Engineer: What surface does this nanobody cover on its target, a cupin domain-containing protein from Streptomyces niveus?

Target: MTDTLITGTGRFRITSLRSLHDEFEGLRKGTEGIGHHPGIAVYPVLWSSPRDGSPATPKEAFVHFAAGSRYPVLDRHDHSGEILIVVDGELDDGVRIHRPGTLIYSPRGSSHRPGSRQGCLVYIFFPDL

Starting binder: QVQLQESGGGLVQAGGSLRLSCAASGSDEEILVEGWYRQAPGKQRELVAHSFSNGGTNYADSVKGRFTISRDNAKNTVYLQMNSLKPEDTAVYYCNAYAISRDNRLYRYWGQGTQVTVSS

Structure prediction before any mutation:
């Protein structure tokens, strides 16, 4: 059992693969994923809060890849680096195959075309949003 | 950017019906989801219903069977038919949309809100 904890002047996000998987299953029961690309659905968890009136974008989300899916264009990290955790299945980033428990930090300005041959679930977080 | 304009709010007696409308305009972004949230005084904004571009719908448990979301793609408009209204449905109702930009970034949009008041 793992929870996200925020206390005092420091903030902690403490979690595990099991807790992330359970959180996703709870979201899936209550919400359909938002899909623009075939086989790829986004499940937002936390939205950004821009002060300048810009529209909000996901700060934290799960992304579910159906078997055989891949982003059809480059997924660019122009506004923040991305922390990605592979929760279940395998993620293919075009260079390597990543198994559950892998954490990938992609710095601001990077890009990738993620996909999954067998299907996967990832959790993403944009700390600078 | 997407702009959302609600209409159809008002005062209605318990047991009555209202139909809210939300017209979307002003964007070359692709709208993937449209829906409604509501916020009662002193409470957090909560989901009422979503309509997905693939035809799926999702409803909060508190409104299932009483509210129906639908859309008219020719008018870029989504509707919320609210039947069997209760005083606890009293809230400001906000249209929302999730849209994807050309740079593949998902954005969330809100309308200005329309007041629904259900009297006993």
């Amino acid at each position: 059992m793992t929870d996200t904890l925020i206390t005092g002047t420091g903030r902690f996000r403490i979690t595990s693969l099991r807790s992330l998987h359970d959180e996703f299953e709870g979201l899936r029961k209550g919400t359909e994923g938002i899909g623009h690309h075939p086989g790829i659905a986004v499940y937002p968890v936390l939205w950004s809060s821009p002060r300048d009136g810009s529209p909000a974008t996901p700060k934290e989300a799960f992304v579910h890849f159906a078997a055989g899916s891949r982003y059809p264009v480059l997924d660019r990290h122009d506004h923040s680096g991305e922390i990605l955790i592979v929760v279940d299945g395998e993620l293919d980033d075009g260079v390597r195959i990543h198994r559950p428990g892998t954490l990938i930090y992609s710095p601001r300005g990077s890009s990738h075309r993620p996909g999954s041959r067998q299907g996967c679930l990832v959790y993403i977080f944009f700390p600078d949003l | 950017q997407v702009q959302l304009q609600e209409s159809g709010g008002g005062l209605v007696q318990a047991g009555g019906s209202l139909r809210l409308s939300c017209a979307a305009s002003g964007s070359d972004e692709e709208i993937l989801v449209e829906g409604w949230y509501r916020q009662a005084p002193g409470k957090q904004r909560e989901l009422v219903a979503h309509s997905f571009s693939n035809g799926g719908t999702n409803y909060a448990d508190s409104v299932k069977g009483r509210f129906t979301i639908s859309r008219d793609n020719a008018k870029n408009t989504v509707y919320l038919q609210m039947n069997s209204l209760k005083p606890e449905d009293t809230a400001v109702y906000y249209c929302n949309a999730y849209a994807i930009s050309r740079d593949n970034r998902l954005y969330r949009y809100w309308g200005q809100g329309t007041q629904v008041t259900v009297s006993s």

Analyst: A patch of strands and loops, including target Ile34, His36, Trp47 and the stretch from Pro55 to Pro58. Numbering is sequential along each chain. All structures and binding outcomes here are computed, and none has been measured.

Engineer: With the starting binder as the reference, what do p.Ile100Leu, p.Leu106Phe and p.Tyr107Arg do in CDR3?

Analyst: Ile100 touches target His36, Leu106 touches Ile34, Trp47 and Pro58, and Tyr107 touches Pro55 and Thr57. The variant is predicted to bind far more weakly. It has no reliable pose, and no single edit can be blamed.

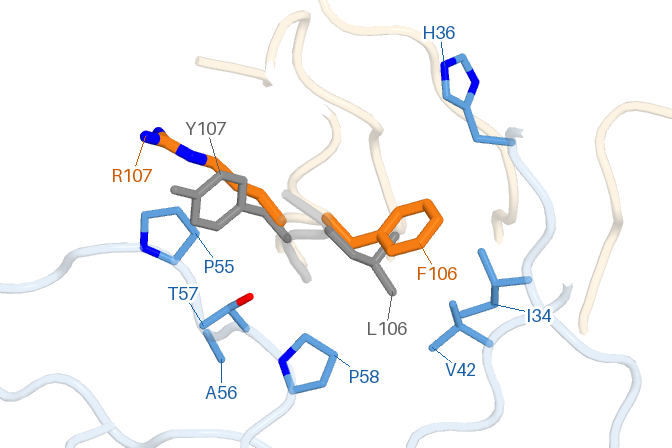
Edits p.Leu106Phe and p.Tyr107Arg overlaid on the reference pose near target Ile34 and Pro55, with old side chains gray, new ones orange and target residues blue. Only one of the repeated predictions is pictured each time, with dashes for its possible hydrogen bonds; the text follows the consensus of the predictions, so the two can differ.

Engineer: What about p.Arg108Tyr?

Analyst: In CDR3, Arg108 lies against target Trp47 and forms a backbone hydrogen bond with Ala56. The edit is expected to reduce affinity sharply. No dependable pose emerges; perhaps a rigid ring cannot fit where the flexible arginine does.

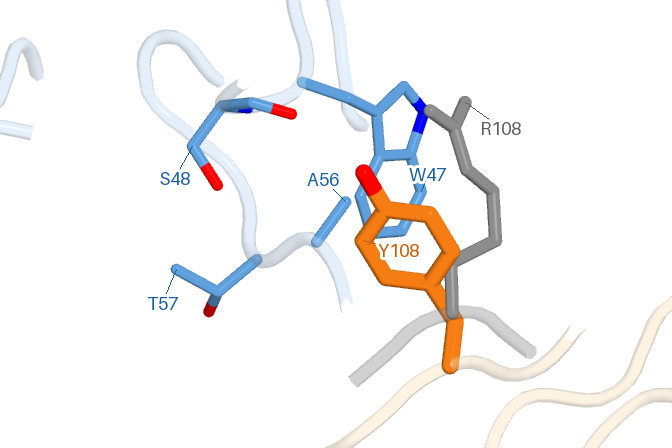
Edit p.Arg108Tyr overlaid on the reference pose near target Trp47 and Ala56.

Engineer: And p.Asn104Ser?

Analyst: This CDR3 asparagine hydrogen-bonds to target His37 and touches Val73. Predicted binding is about unchanged, so the reference stays. Serine keeps the His37 bond and adds a backbone bond to His36, which may offset losing Val73.

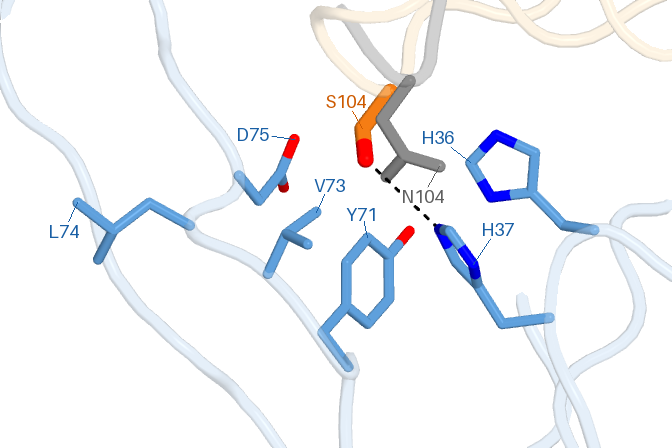
Edit p.Asn104Ser near target His36, His37 and Val73.

Engineer: How does p.Leu106Trp fare?

Analyst: Leu106 nestles among target Ile34, Trp47 and Pro58, its backbone bonded to Thr57. Tryptophan is predicted to weaken binding greatly. The pose is uncertain, but the indole may be too bulky for this hydrophobic spot.

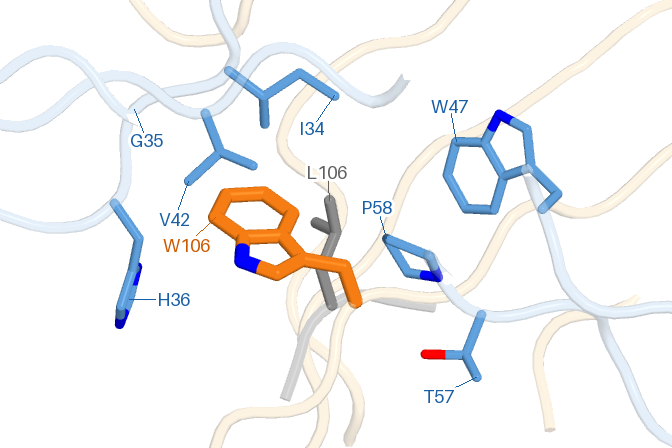
Edit p.Leu106Trp near target Ile34, Trp47 and Pro58.

Engineer: What does p.Phe52Tyr do?

Analyst: Phe52, in CDR2, rests on target Glu32. This variant is predicted to bind more tightly and becomes the reference. Tyrosine makes the same contact, so the contacts don't explain the gain, though a hydroxyl may suit that polar neighbor.

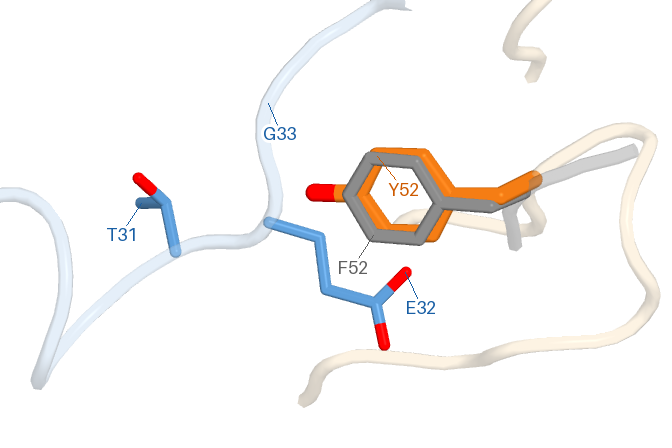
Edit p.Phe52Tyr near target Glu32.

Engineer: And p.Leu32Ile, p.Tyr107His and p.Arg108Lys together?

Analyst: Leu32, in CDR1, touches target Ile34 and His36; Tyr107 and Arg108 lie along target residues 55 to 57. A large drop in affinity is expected. The swaps look mild, but no credible pose remains to show which matters.

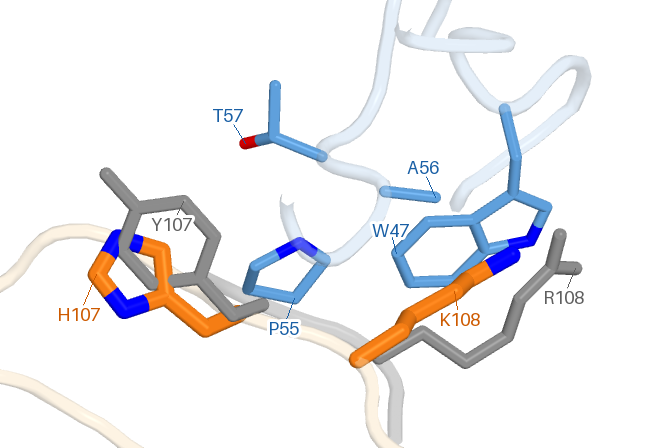
Edits p.Arg108Lys and p.Tyr107His overlaid on the reference pose near target Trp47 and Pro55.

Engineer: What about p.Ile100Ala with p.Asn104Gly?

Analyst: In the reference, Ile100 touches target His36, and Asn104 hydrogen-bonds to His36 and His37. Affinity is expected to stay much the same, and neither edit is kept. Alanine still reaches His36, while glycine only grazes it. A new bond from binder Glu30 to that histidine may compensate.

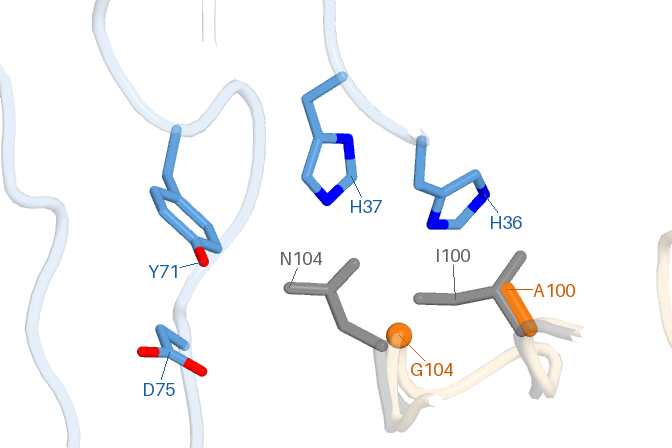
Edits p.Asn104Gly and p.Ile100Ala near target His36 and His37.

Engineer: And p.Arg108Phe?

Analyst: It replaces the arginine lying against target Trp47 and is predicted to weaken binding severely. There is no trustworthy pose. As with tyrosine, ring shape or the lost positive charge could be responsible.

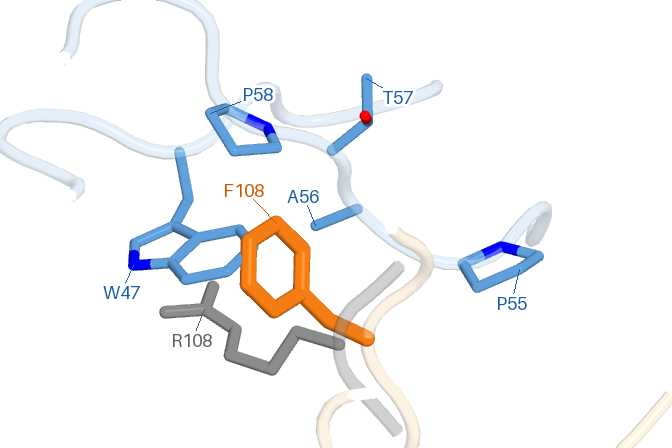
Edit p.Arg108Phe overlaid on the reference pose near target Trp47 and Ala56.

Engineer: What happens with p.Asn54Ser and p.Tyr98Glu?

Analyst: Asn54, in CDR2, only brushes target Glu32; Tyr98, in CDR3, contacts Ile34 and Trp47. The pair is expected to enhance affinity, giving a new reference. Ser54 hydrogen-bonds to Glu32, Glu98 retains the Trp47 contact, and binder Tyr52 now reaches Ile34. The hydroxyl's bond to an acidic residue may help, but neither edit is isolated.

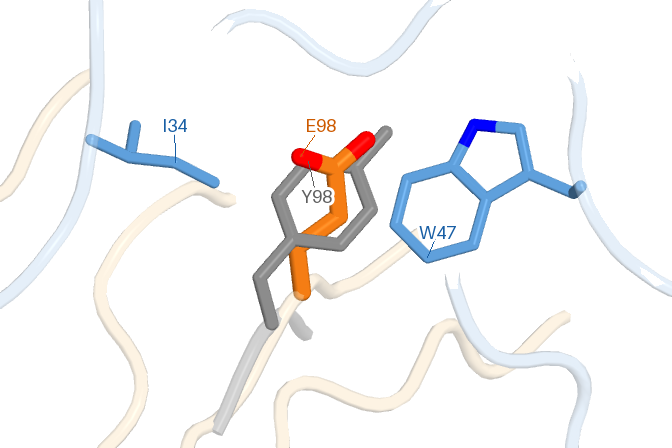
Edit p.Tyr98Glu near target Ile34 and Trp47.

Engineer: How about p.Leu106Asn?

Analyst: That leucine sits by target Ile34 and Pro58. Much weaker binding is predicted, with no settled pose. Asparagine is similar in size but polar, so the site probably needs hydrophobicity as well as fit.

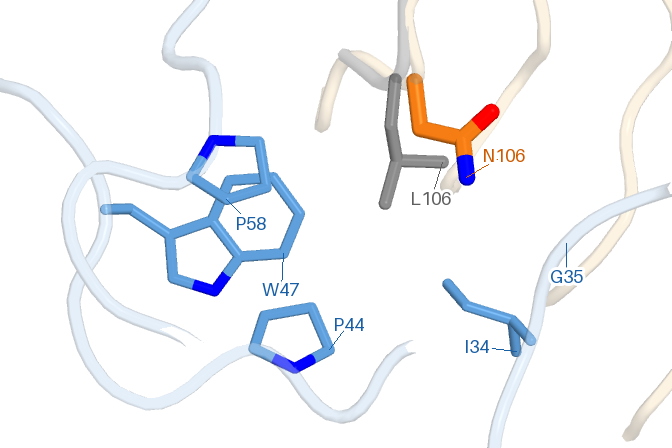
Edit p.Leu106Asn overlaid on the reference pose near target Ile34, Trp47 and Pro58.

Engineer: And p.Glu34Leu, p.Ile100Val and p.Arg105Trp?

Analyst: Binder Glu34, in CDR1, has no stable target contact. Ile100 touches target His36, and Arg105, in CDR3, lies against His79 and hydrogen-bonds to it. The set is predicted to strengthen binding and becomes the reference. Leu34 also lacks stable contact, and Val100 keeps His36. Trp105 spreads across target Thr57, His77, His79 and Phe126 and bonds to the Arg76 backbone, while binder Asp103 bonds to His79. The broad indole plausibly suits this ring-rich patch, though credit belongs to the set.

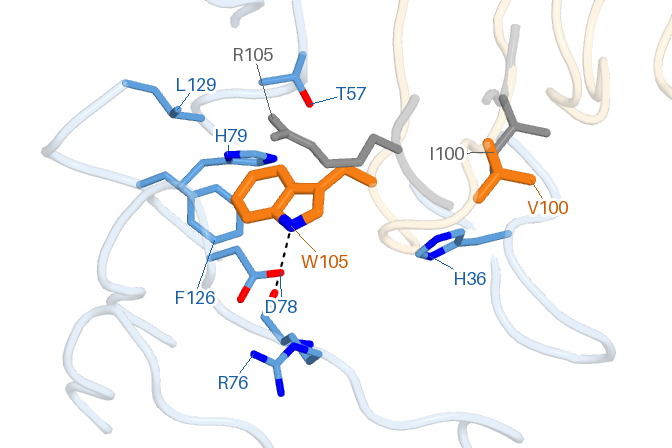
Edits p.Arg105Trp and p.Ile100Val near target His36, His79 and Phe126.

Engineer: What of p.Gly56Asp, p.Leu106Ile and p.Tyr107Met?

Analyst: Gly56, in CDR2, skims target Glu32. Leu106 now contacts Ile34, His36, Val42 and Pro58, and Tyr107 has a hydrogen bond to His79. The variant is expected to reduce affinity heavily. Its pose is unresolved; charge repulsion, altered branching or the lost hydroxyl could each contribute.

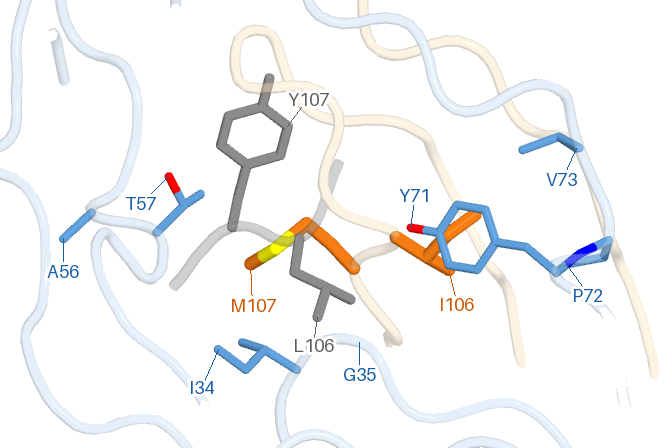
Edits p.Leu106Ile and p.Tyr107Met near target Ile34 and Thr57.

Engineer: And p.Asn58Asp, p.Asn104Ser and p.Arg108Ile?

Analyst: Asn58, in CDR2, bonds to the target's Gly30 backbone, Asn104 bonds to His36 and His37, and Arg108 meets Trp47. Predicted binding is far weaker, without a convincing pose. Serine at 104 is tolerated alone in the starting binder, so the other two edits are likelier causes.

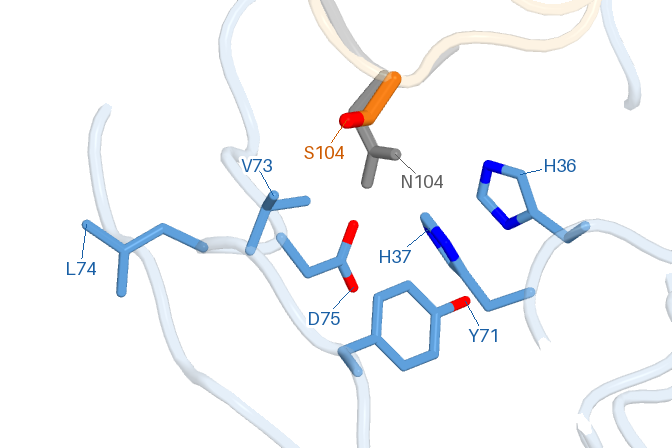
Edit p.Asn104Ser overlaid on the reference pose near target His36 and His37.

Engineer: What do p.Glu98Leu, p.Tyr107Glu and p.Arg108Leu give?

Analyst: Glu98 touches target Ile34 and Trp47, Tyr107 covers Pro55 and Thr57, and Arg108 flanks Trp47. They are predicted to weaken binding drastically. No firm pose separates their effects, though losing Arg108 fits the earlier pattern.

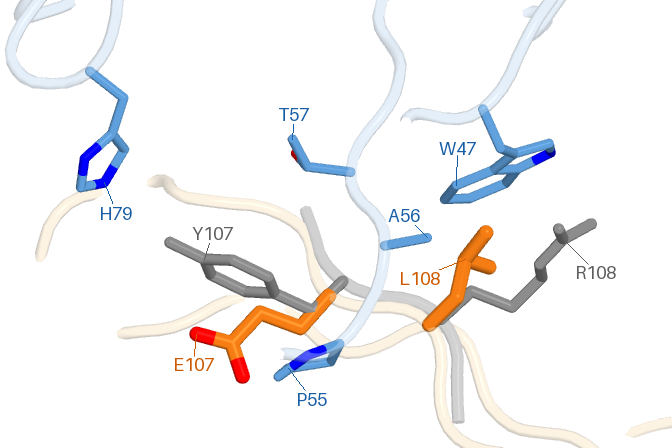
Edits p.Tyr107Glu and p.Arg108Leu overlaid on the reference pose near target Trp47 and Pro55.

Engineer: And p.Asn104Asp, p.Leu106Phe and p.Tyr107Lys?

Analyst: Asn104 bonds to target His36 and His37, Leu106 sits between Ile34 and Pro58, and Tyr107 bonds to His79. This variant is predicted to bind much more weakly. Its placement is unclear, but phenylalanine may crowd the leucine's site, as tryptophan seems to.

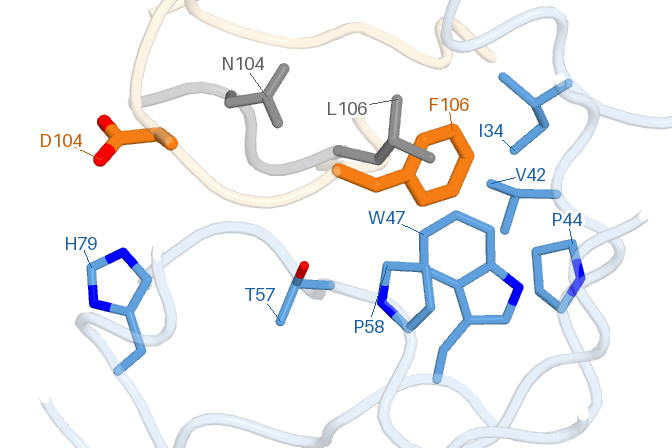
Edits p.Leu106Phe and p.Asn104Asp overlaid on the reference pose near target Ile34 and Pro58.

Engineer: Which design is best overall?

Analyst: The one carrying p.Phe52Tyr, p.Asn54Ser, p.Tyr98Glu, p.Glu34Leu, p.Ile100Val and p.Arg105Trp. It is predicted to bind far more tightly than the starting binder, with a confidently modelled interface.

Final binder: QVQLQESGGGLVQAGGSLRLSCAASGSDEEILVLGWYRQAPGKQRELVAHSYSSGGTNYADSVKGRFTISRDNAKNTVYLQMNSLKPEDTAVYYCNAEAVSRDNWLYRYWGQGTQVTVSS

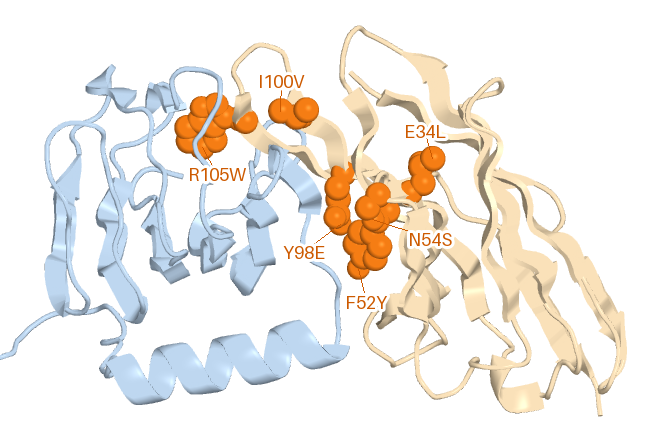
The final complex, with the target pale blue, the binder pale orange and side chains that differ from the start as orange spheres.

Engineer: So what does this target want from a binder?

Analyst: The predictions favor keeping CDR3's Leu106 against target Ile34 and Pro58, and Arg108 beside Trp47, both with backbone bonds to the target's Ala56–Thr57 loop. Tyr107 looks worth keeping too, although it never changes alone. They favor binder Tyr52 at target Glu32 and, as parts of combined edits, Ser54 bonding to that glutamate, Glu98 by Trp47 and Trp105 on the His79–Phe126 patch. Binder positions 100 and 104 tolerate smaller side chains. They disfavor bulky or polar replacements at 106 and aromatic rings at 108.